# A minibinder interface on a Ligilactobacillus bacteriocin immunity protein

The binder covered a largely helical face of its target, a bacteriocin immunity protein from Ligilactobacillus, where a small nonpolar patch lay among lysines and arginines. All structures here were modelled, so every effect on binding should be read as a prediction and not a measurement.

Target sequence: MMMKWFADNQERAQNALQILNALYSSFTEKPIKDLILRYINELKAPHIPVSNILNTFNLEAAKCLRENSISLTAEQLSKFKRLRALSNIKYGSSI

Starting design, an 87-residue minibinder: SLSSPEVKAALRLLKTFEELAKEDPEAAFEFLDSNIENAAEEGDIFTMVVVAMMADKFYNAVKDKPELKERAKKKFSEKLKEMGLED

This is the structural model for those sequences.
Amino acid sequence: MMMKWFADNQERAQNALQILNALYSSFTEKPIKDLILRYINELKAPHIPVSNILNTFNLEAAKCLRENSISLTAEQLSKFKRLRALSNIKYGSSI
Amino acid sequence: SLSSPEVKAALRLLKTFEELAKEDPEAAFEFLDSNIENAAEEGDIFTMVVVAMMADKFYNAVKDKPELKERAKKKFSEKLKEMGLED
């Protein structure tokens, strides 16, 4: 019971890290790369629920892209969509 | 991690909206509809991400109301796809 919740939260963090590492490598712009790296480090040692970290990242990334006039490739957009979907998964909850 | 004031305000809005959707789902539906229309007109990436996340919160909040959930998915998913926020 408690072990399943912990394992599910760890799985979400690992999936998010895989996507964030790919996003990091795909950008050349320093502001978005610095932001992604900060959240990679946060996910390695989370102090709050992983879904909250991902929700905050989604918004901070959108703000960063706007402020720096960064256009996304189709591949980058797809990865951001996957991160948003990942933040909405309800591990261990009944429906 | 430290979030900017604008992001903190958006997170607070999303939390408040989620509670509204549970307490008064018809009011939440209309509020979301208005926000999606405004986001589509404005074209701002940040506002668009906020309304996409609001839609996610709404779908979850009304999961036990199948008619309303289906109406919401029909109305909002098509618009969100047009905005590039869904496949």
């Amino acid at each position: 019971m408690m072990m399943k919740w912990f394992a599910d939260n760890q799985e979400r963090a690992q999936n998010a890290l895989q996507i964030l590492n790919a996003l990091y490598s795909s950008f050349t712009e320093k502001p978005i790369k610095d932001l992604i790296l900060r959240y990679i480090n946060e996910l390695k040692a989370p102090h709050i629920p992983v879904s909250n970290i991902l929700n905050t990242f989604n918004l901070e990334a959108a703000k960063c892209l706007r402020e720096n006039s960064i256009s996304l490739t189709a591949e980058q957009l797809s990865k951001f969509k996957r991160l948003r979907a990942l933040s909405n998964i309800k591990y261990g909850s009944s429906i | 991690s430290l979030s900017s004031p604008e992001v903190k305000a958006a997170l607070r809005l999303l939390k408040t909206f989620e509670e509204l959707a549970k307490e008064d789902p018809e009011a939440a539906f209309e509020f979301l509809d208005s926000n999606i229309e405004n986001a589509a007109e404005e074209g701002d990436i940040f506002t668009m991400v906020v309304v996409a996340m609001m839609a996610d919160k709404f779908y979850n909040a009304v999961k036990d109301k199948p008619e309303l959930k289906e109406r919401a998915k029909k109305k909002f998913s098509e618009k969100l796809k047009e905005m590039g926020l869904e496949d």

At the start, binder Val7, Ala10 and Leu11 in helix 1 and Phe46, Val49 and Met53 in helix 3 enclosed the patch around target Leu59 and Ala62. Binder Glu6 and Asp44 formed salt bridges with target Arg66, while binder Asp56 and Asp87 paired with target Arg84 and Lys81, respectively. A script chose the edits, and each candidate was built from the running best and compared with it.

## The terminal loops and helix 1

G84Q made for a far worse predicted binder. Binder Gly84, in the C-terminal loop, had only grazed target Leu77 and Lys81, yet with glutamine the binder could not be placed reliably. The loop may have needed glycine's small size or backbone freedom.

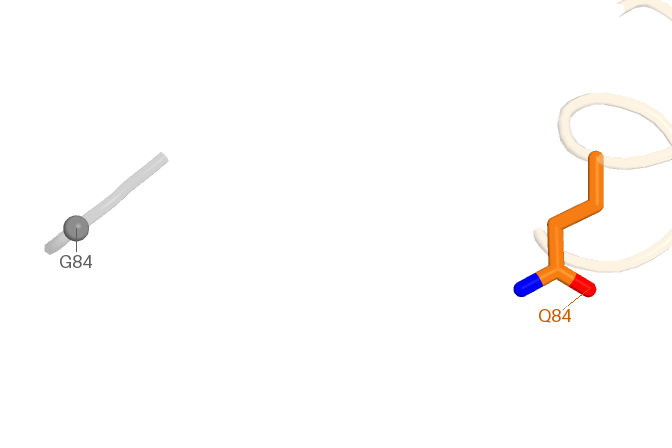
G84Q is overlaid on the earlier pose, with the old residue gray and the new one orange; target residues, blue in these close-ups, are too distant to appear. Each close-up shows one of several predicted models, with close polar atoms joined by dashes; the text goes by what most predictions agree on, which may be fewer bonds.

The candidate carrying S4V and E6Y had much lower predicted affinity than the running best. Binder Ser4, in the N-terminal loop, had made a backbone hydrogen bond to target Glu60, and Glu6 in helix 1 had paired with target Arg66; both had rested against target Lys63. No dependable complex emerged, and this candidate could not separate the two edits.

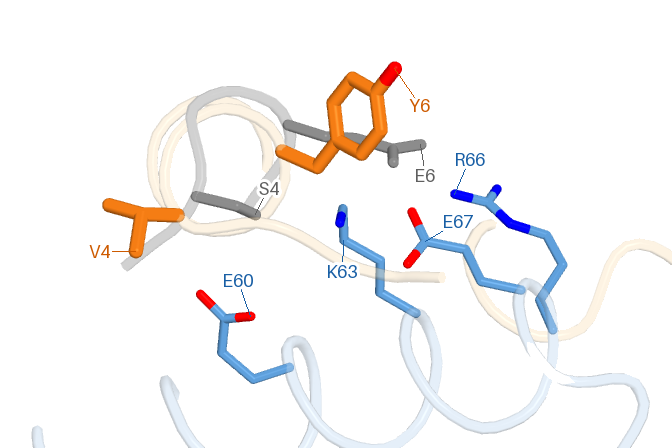
S4V and E6Y are overlaid on the earlier pose beside target Glu60, Lys63, Arg66 and Glu67.

Following V7E, the binder was expected to hold the target far less tightly. Binder Val7 in helix 1 had nestled against target Leu59 and Glu60, and the glutamate version found no convincing placement. An acid here probably suffered from both partial burial against the leucine and repulsion from the target's glutamate.

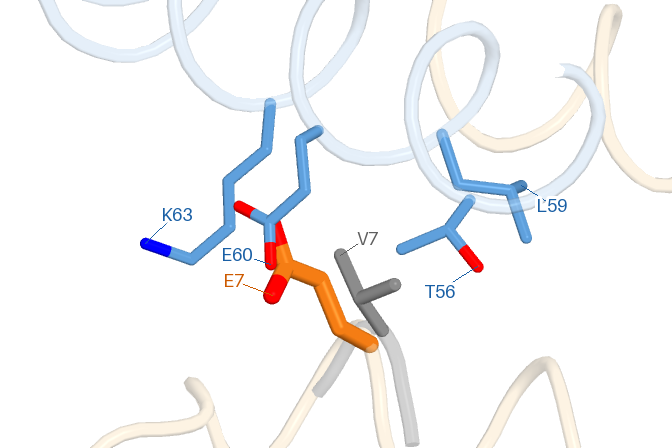
V7E is overlaid on the earlier pose among target Thr56, Leu59, Glu60 and Lys63.

The K15R edit seemed to help predicted binding and was carried forward. Neither lysine nor arginine at this helix 1 position kept a lasting contact with the target, so the contacts did not explain the gain.

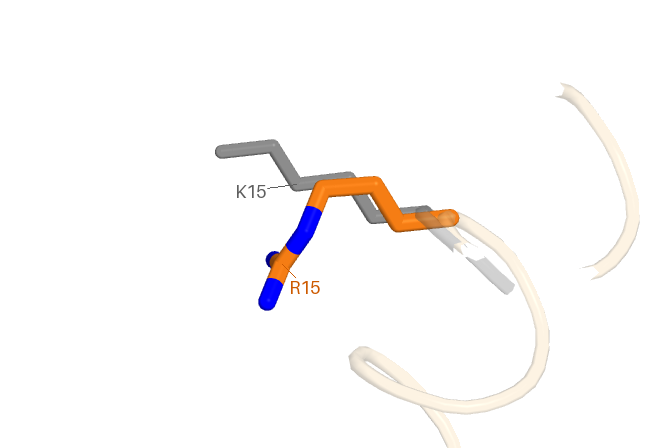
K15R is shown with no target residue near enough to draw.

## The nonpolar patch and the flanking arginines

What D56W and L85Q did together was sharply reduce predicted binding. Binder Asp56 in helix 3 had paired with target Arg84 and hydrogen-bonded to target Asn88, while Leu85 in the C-terminal loop had made a backbone hydrogen bond to the same arginine. The edited complex could not be modelled with confidence. Trading a small acid for a bulky ring was a plausible cause, though neither edit was isolated.

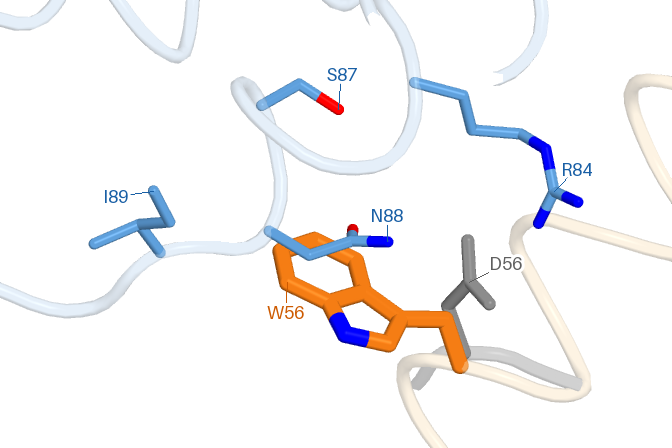
D56W is overlaid on the earlier pose beside target Arg84, Ser87, Asn88 and Ile89.

L14F with L85Y brought a large loss in computed affinity. In binder helix 1, Phe14 leaned on target Leu59, which leucine had only brushed, and in the loop Tyr85 lay against target Leu77 in place of the backbone bond to Arg84. Binder Glu86 gained a salt bridge to target Arg84, but binder Ala52 lost touch with that arginine, and Gly84 lost a backbone bond it had by then formed to target Lys81. The larger rings may have gained contact at the cost of the loop's fit.

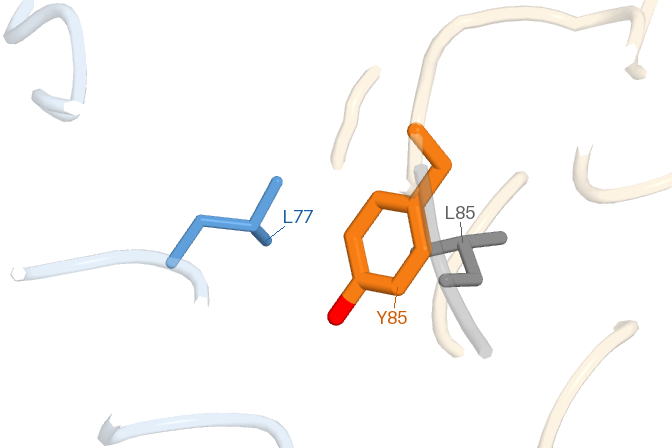
L85Y is shown beside target Leu77, with the old binder overlaid on the new pose.

E6Y alone made for a much poorer predicted binder. Tyrosine could not reproduce the salt bridge from binder Glu6 to target Arg66, and the binder's position became uncertain. This edit was therefore damaging even without S4V, probably because it removed the charge.

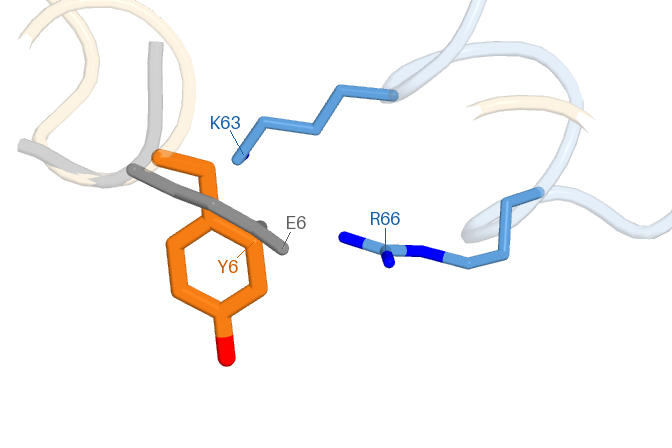
E6Y is overlaid on the earlier pose near target Lys63 and Arg66.

For E6Q with D56S, predicted affinity fell far below that of the running best. Both binder positions stayed polar but lost the charges that had paired with target Arg66 and Arg84, and no reliable arrangement was found. Polarity alone appeared insufficient at one or both sites.

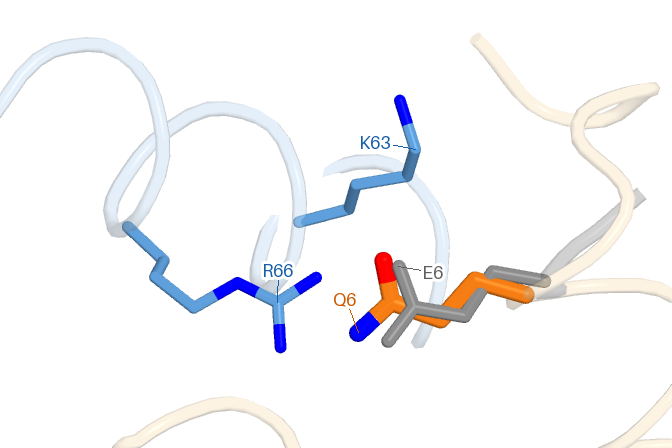
E6Q is overlaid on the earlier pose next to target Lys63 and Arg66.

## The charged rim and the target's C-terminal loop

After E18K and S34K, the binder was predicted to bind more tightly, and both edits joined K15R in the running best. Binder Glu18 in helix 1 had merely skimmed target Lys90, whereas Lys18 hydrogen-bonded to the backbone of target Ser94 and lay along Ile95. Binder Met53 also gained contact with target Arg84. Lysine's long chain and donor tip plausibly suited the target's tail. Binder position 34 in helix 2 had no persistent contact before or after, but a contribution from it could not be excluded.

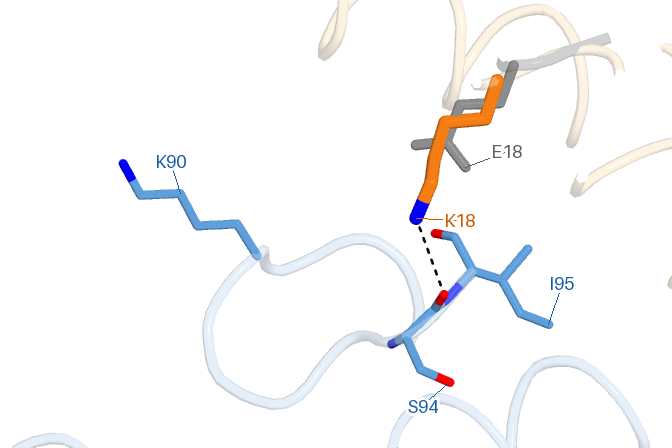
E18K is shown with target Lys90, Ser94 and Ile95.

K8E with D44T seemed to hurt predicted binding badly. Binder Asp44, in the loop before helix 3, had formed a salt bridge with target Arg66; threonine still touched the arginine but offered no countercharge. Binder position 8 in helix 1 had no regular target partner in either form. The lost bridge was the likelier explanation, although the charge reversal may also have mattered.

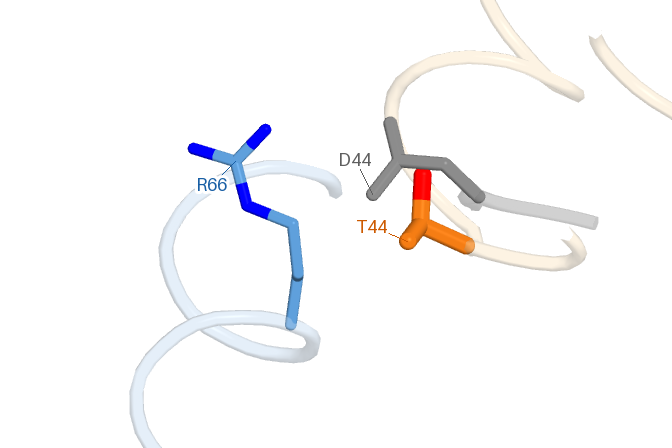
D44T is shown against target Arg66.

The joint effect of L2S and K63E was to boost predicted binding, and both were kept. In the binder's N-terminal loop, Leu2 had rested on target Tyr39 and Glu42, while Ser2 only grazed target Glu60. In the loop after helix 3, binder Lys63 had sat near the like charge of target Lys90, and glutamate turned that encounter into a salt bridge. Binder Lys18 also gained a hydrogen bond to the backbone of target Ser93. Relief of repulsion was a reasonable explanation, but the edits were not tested apart.

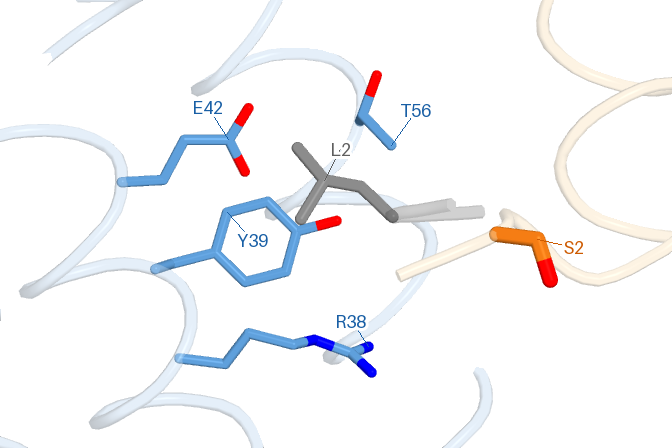
L2S is shown with target Arg38, Tyr39, Glu42 and Thr56.

## The face of helix 3

N60H registered a loss in predicted affinity. Binder Asn60 in helix 3 had hydrogen-bonded to target Asn88 and touched Lys90, and histidine kept only the latter contact. Binder Asp56 picked up a hydrogen bond to target Asn88, but binder Lys18 lost its bond to target Ser93. The compact amide may have fitted this polar spot better than a ring.

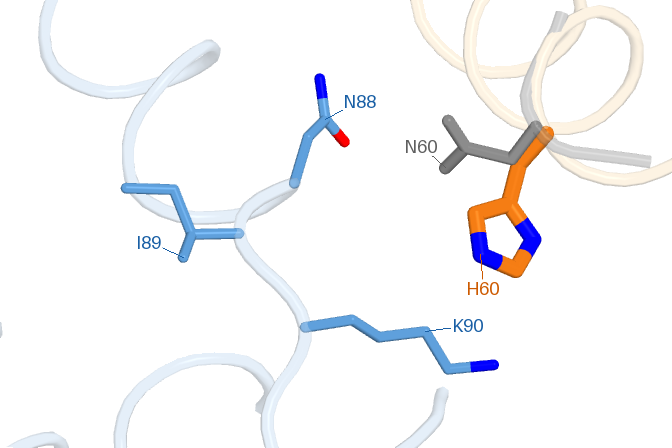
N60H is shown beside target Asn88, Ile89 and Lys90.

F46M with E63D made for a far weaker binder in the predictions. Binder Phe46 in helix 3 had spanned target Leu59, Ala62, Lys63 and Arg66, and methionine no longer reached Ala62. The shorter acid at binder loop position 63 kept the salt bridge to target Lys90, while binder Lys18 lost its bond to target Ser93. That pattern suggested, without proving, that the missing aromatic surface was the larger problem.

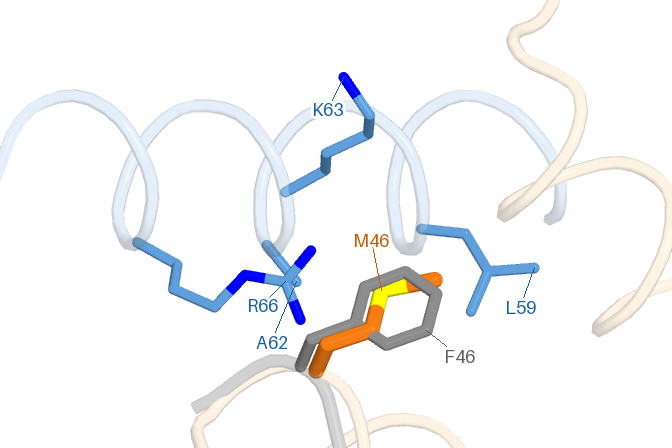
F46M is shown among target Leu59, Ala62, Lys63 and Arg66.

The S1W and F46A candidate had much lower computed affinity than the running best. At the binder's N-terminus, Trp1 settled against target Tyr39, where serine had only brushed Arg38 and Glu42. Binder Ala46 still met target Ala62 and Arg66 but gave up Leu59 and Lys63. Binder Lys18 also let go of target Ser93 and Ile95, and binder Asn60 of target Lys90. A new ring at the edge apparently could not make up for one removed from the centre.

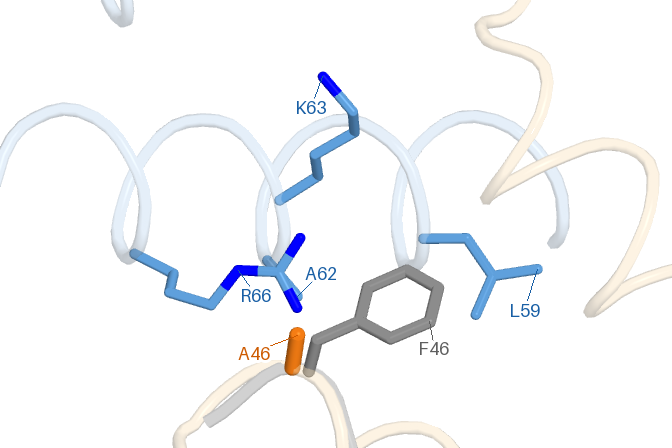
F46A is shown facing target Leu59, Ala62, Lys63 and Arg66.

With S3N and A52W, the binder was expected to bind far less tightly. Binder loop position 3 stayed in faint contact with target Thr56 and Glu60, with asparagine also grazing Tyr39. In helix 3, binder Ala52 had touched target Arg84, and tryptophan reached Lys81 as well. However, binder Lys18 parted from target Ser93 and Ile95, and binder Asn60 from target Lys90. The added bulk may have shifted the binder away from the target's tail.

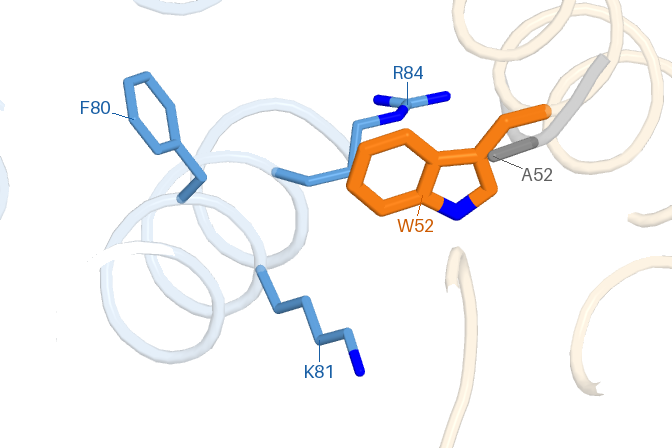
A52W is shown with target Phe80, Lys81 and Arg84.

## The tails of target and binder

L11M with K18R seemed to do little to predicted binding, and neither edit was carried forward. In binder helix 1, Met11 kept leucine's contact with target Leu59 and added Ile95. Binder Arg18, like lysine, lay against target Ile95 and bonded to the backbone of Ser93, and it also bonded to the backbones of Ser94 and Ile95. The extra contacts brought no clear benefit, perhaps because ordering flexible groups carries a cost.

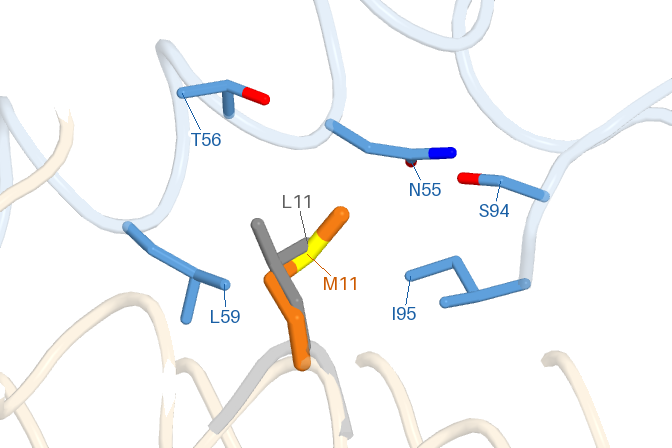
L11M is shown with target Asn55, Thr56, Leu59, Ser94 and Ile95.

What R15F did was reduce predicted binding. By this stage binder Arg15 in helix 1 rested against target Ile95, whereas phenylalanine held no stable contact. Binder Lys18 lost target Ser93 and Ile95, and binder Lys57 lost a hydrogen bond to the backbone of that isoleucine. Arginine may have helped keep the target's tail beside this basic cluster.

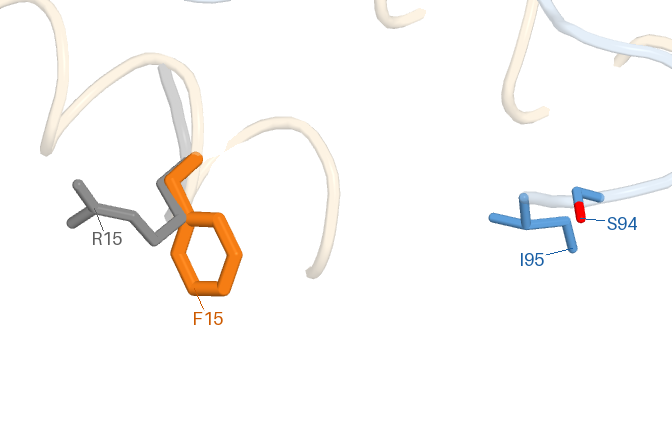
R15F is shown near target Ser94 and Ile95.

L85V came out with a loss in modelled affinity. Valine in the binder's C-terminal loop preserved leucine's backbone hydrogen bond to target Arg84, although binder Lys18 lost its bond to target Ser93. The local contacts did not account for the result.

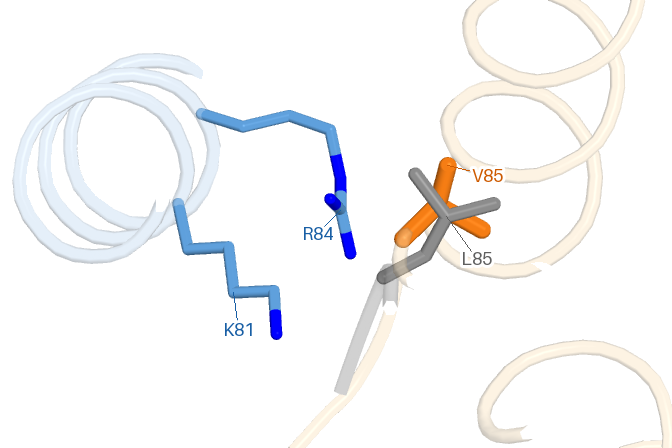
L85V is shown beside target Lys81 and Arg84.

## The whole interface

The best design overall carried L2S, K15R, E18K, S34K and K63E. It was predicted to bind far better than the start, with a confidently modelled interface.

Final design: SSSSPEVKAALRLLRTFKELAKEDPEAAFEFLDKNIENAAEEGDIFTMVVVAMMADKFYNAVEDKPELKERAKKKFSEKLKEMGLED

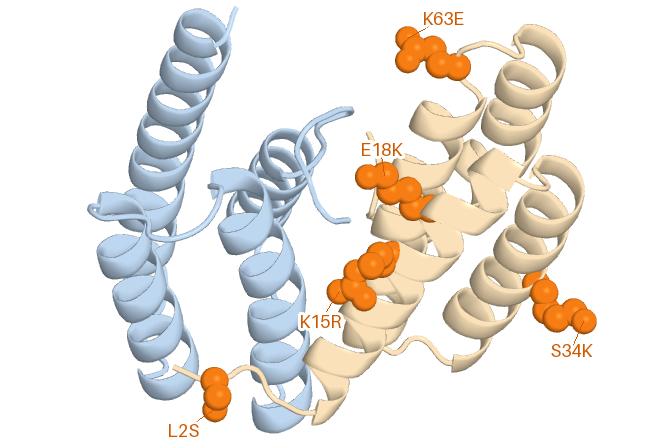
The whole final complex is shown with the target pale blue, the binder pale orange and the side chains that differ from the start as orange spheres.

The predictions favored a nonpolar centre over target Leu59 and Ala62, built from binder Val7, Ala10, Leu11, Phe46, Val49 and Met53. Around it they favored acids facing the target's basic residues: binder Glu6 and Asp44 at target Arg66, Asp56 at target Arg84, and Glu63 at target Lys90. Of those acids, only Glu6 was edited alone, and the bridge from binder Asp87 to target Lys81 went untested.

At the target's tail, the preferred binder side chains were long and basic, with arginine at 15 and lysine or arginine at 18, alongside the unedited Lys57. Single edits also supported keeping binder Asn60, Gly84 and Leu85. The predictions argued against an acid at binder position 7 and, mostly through paired edits, against neutralizing the acids at 6, 44 and 56, shrinking Phe46, or placing large rings at 14, 52 and 85, even where those rings added contacts.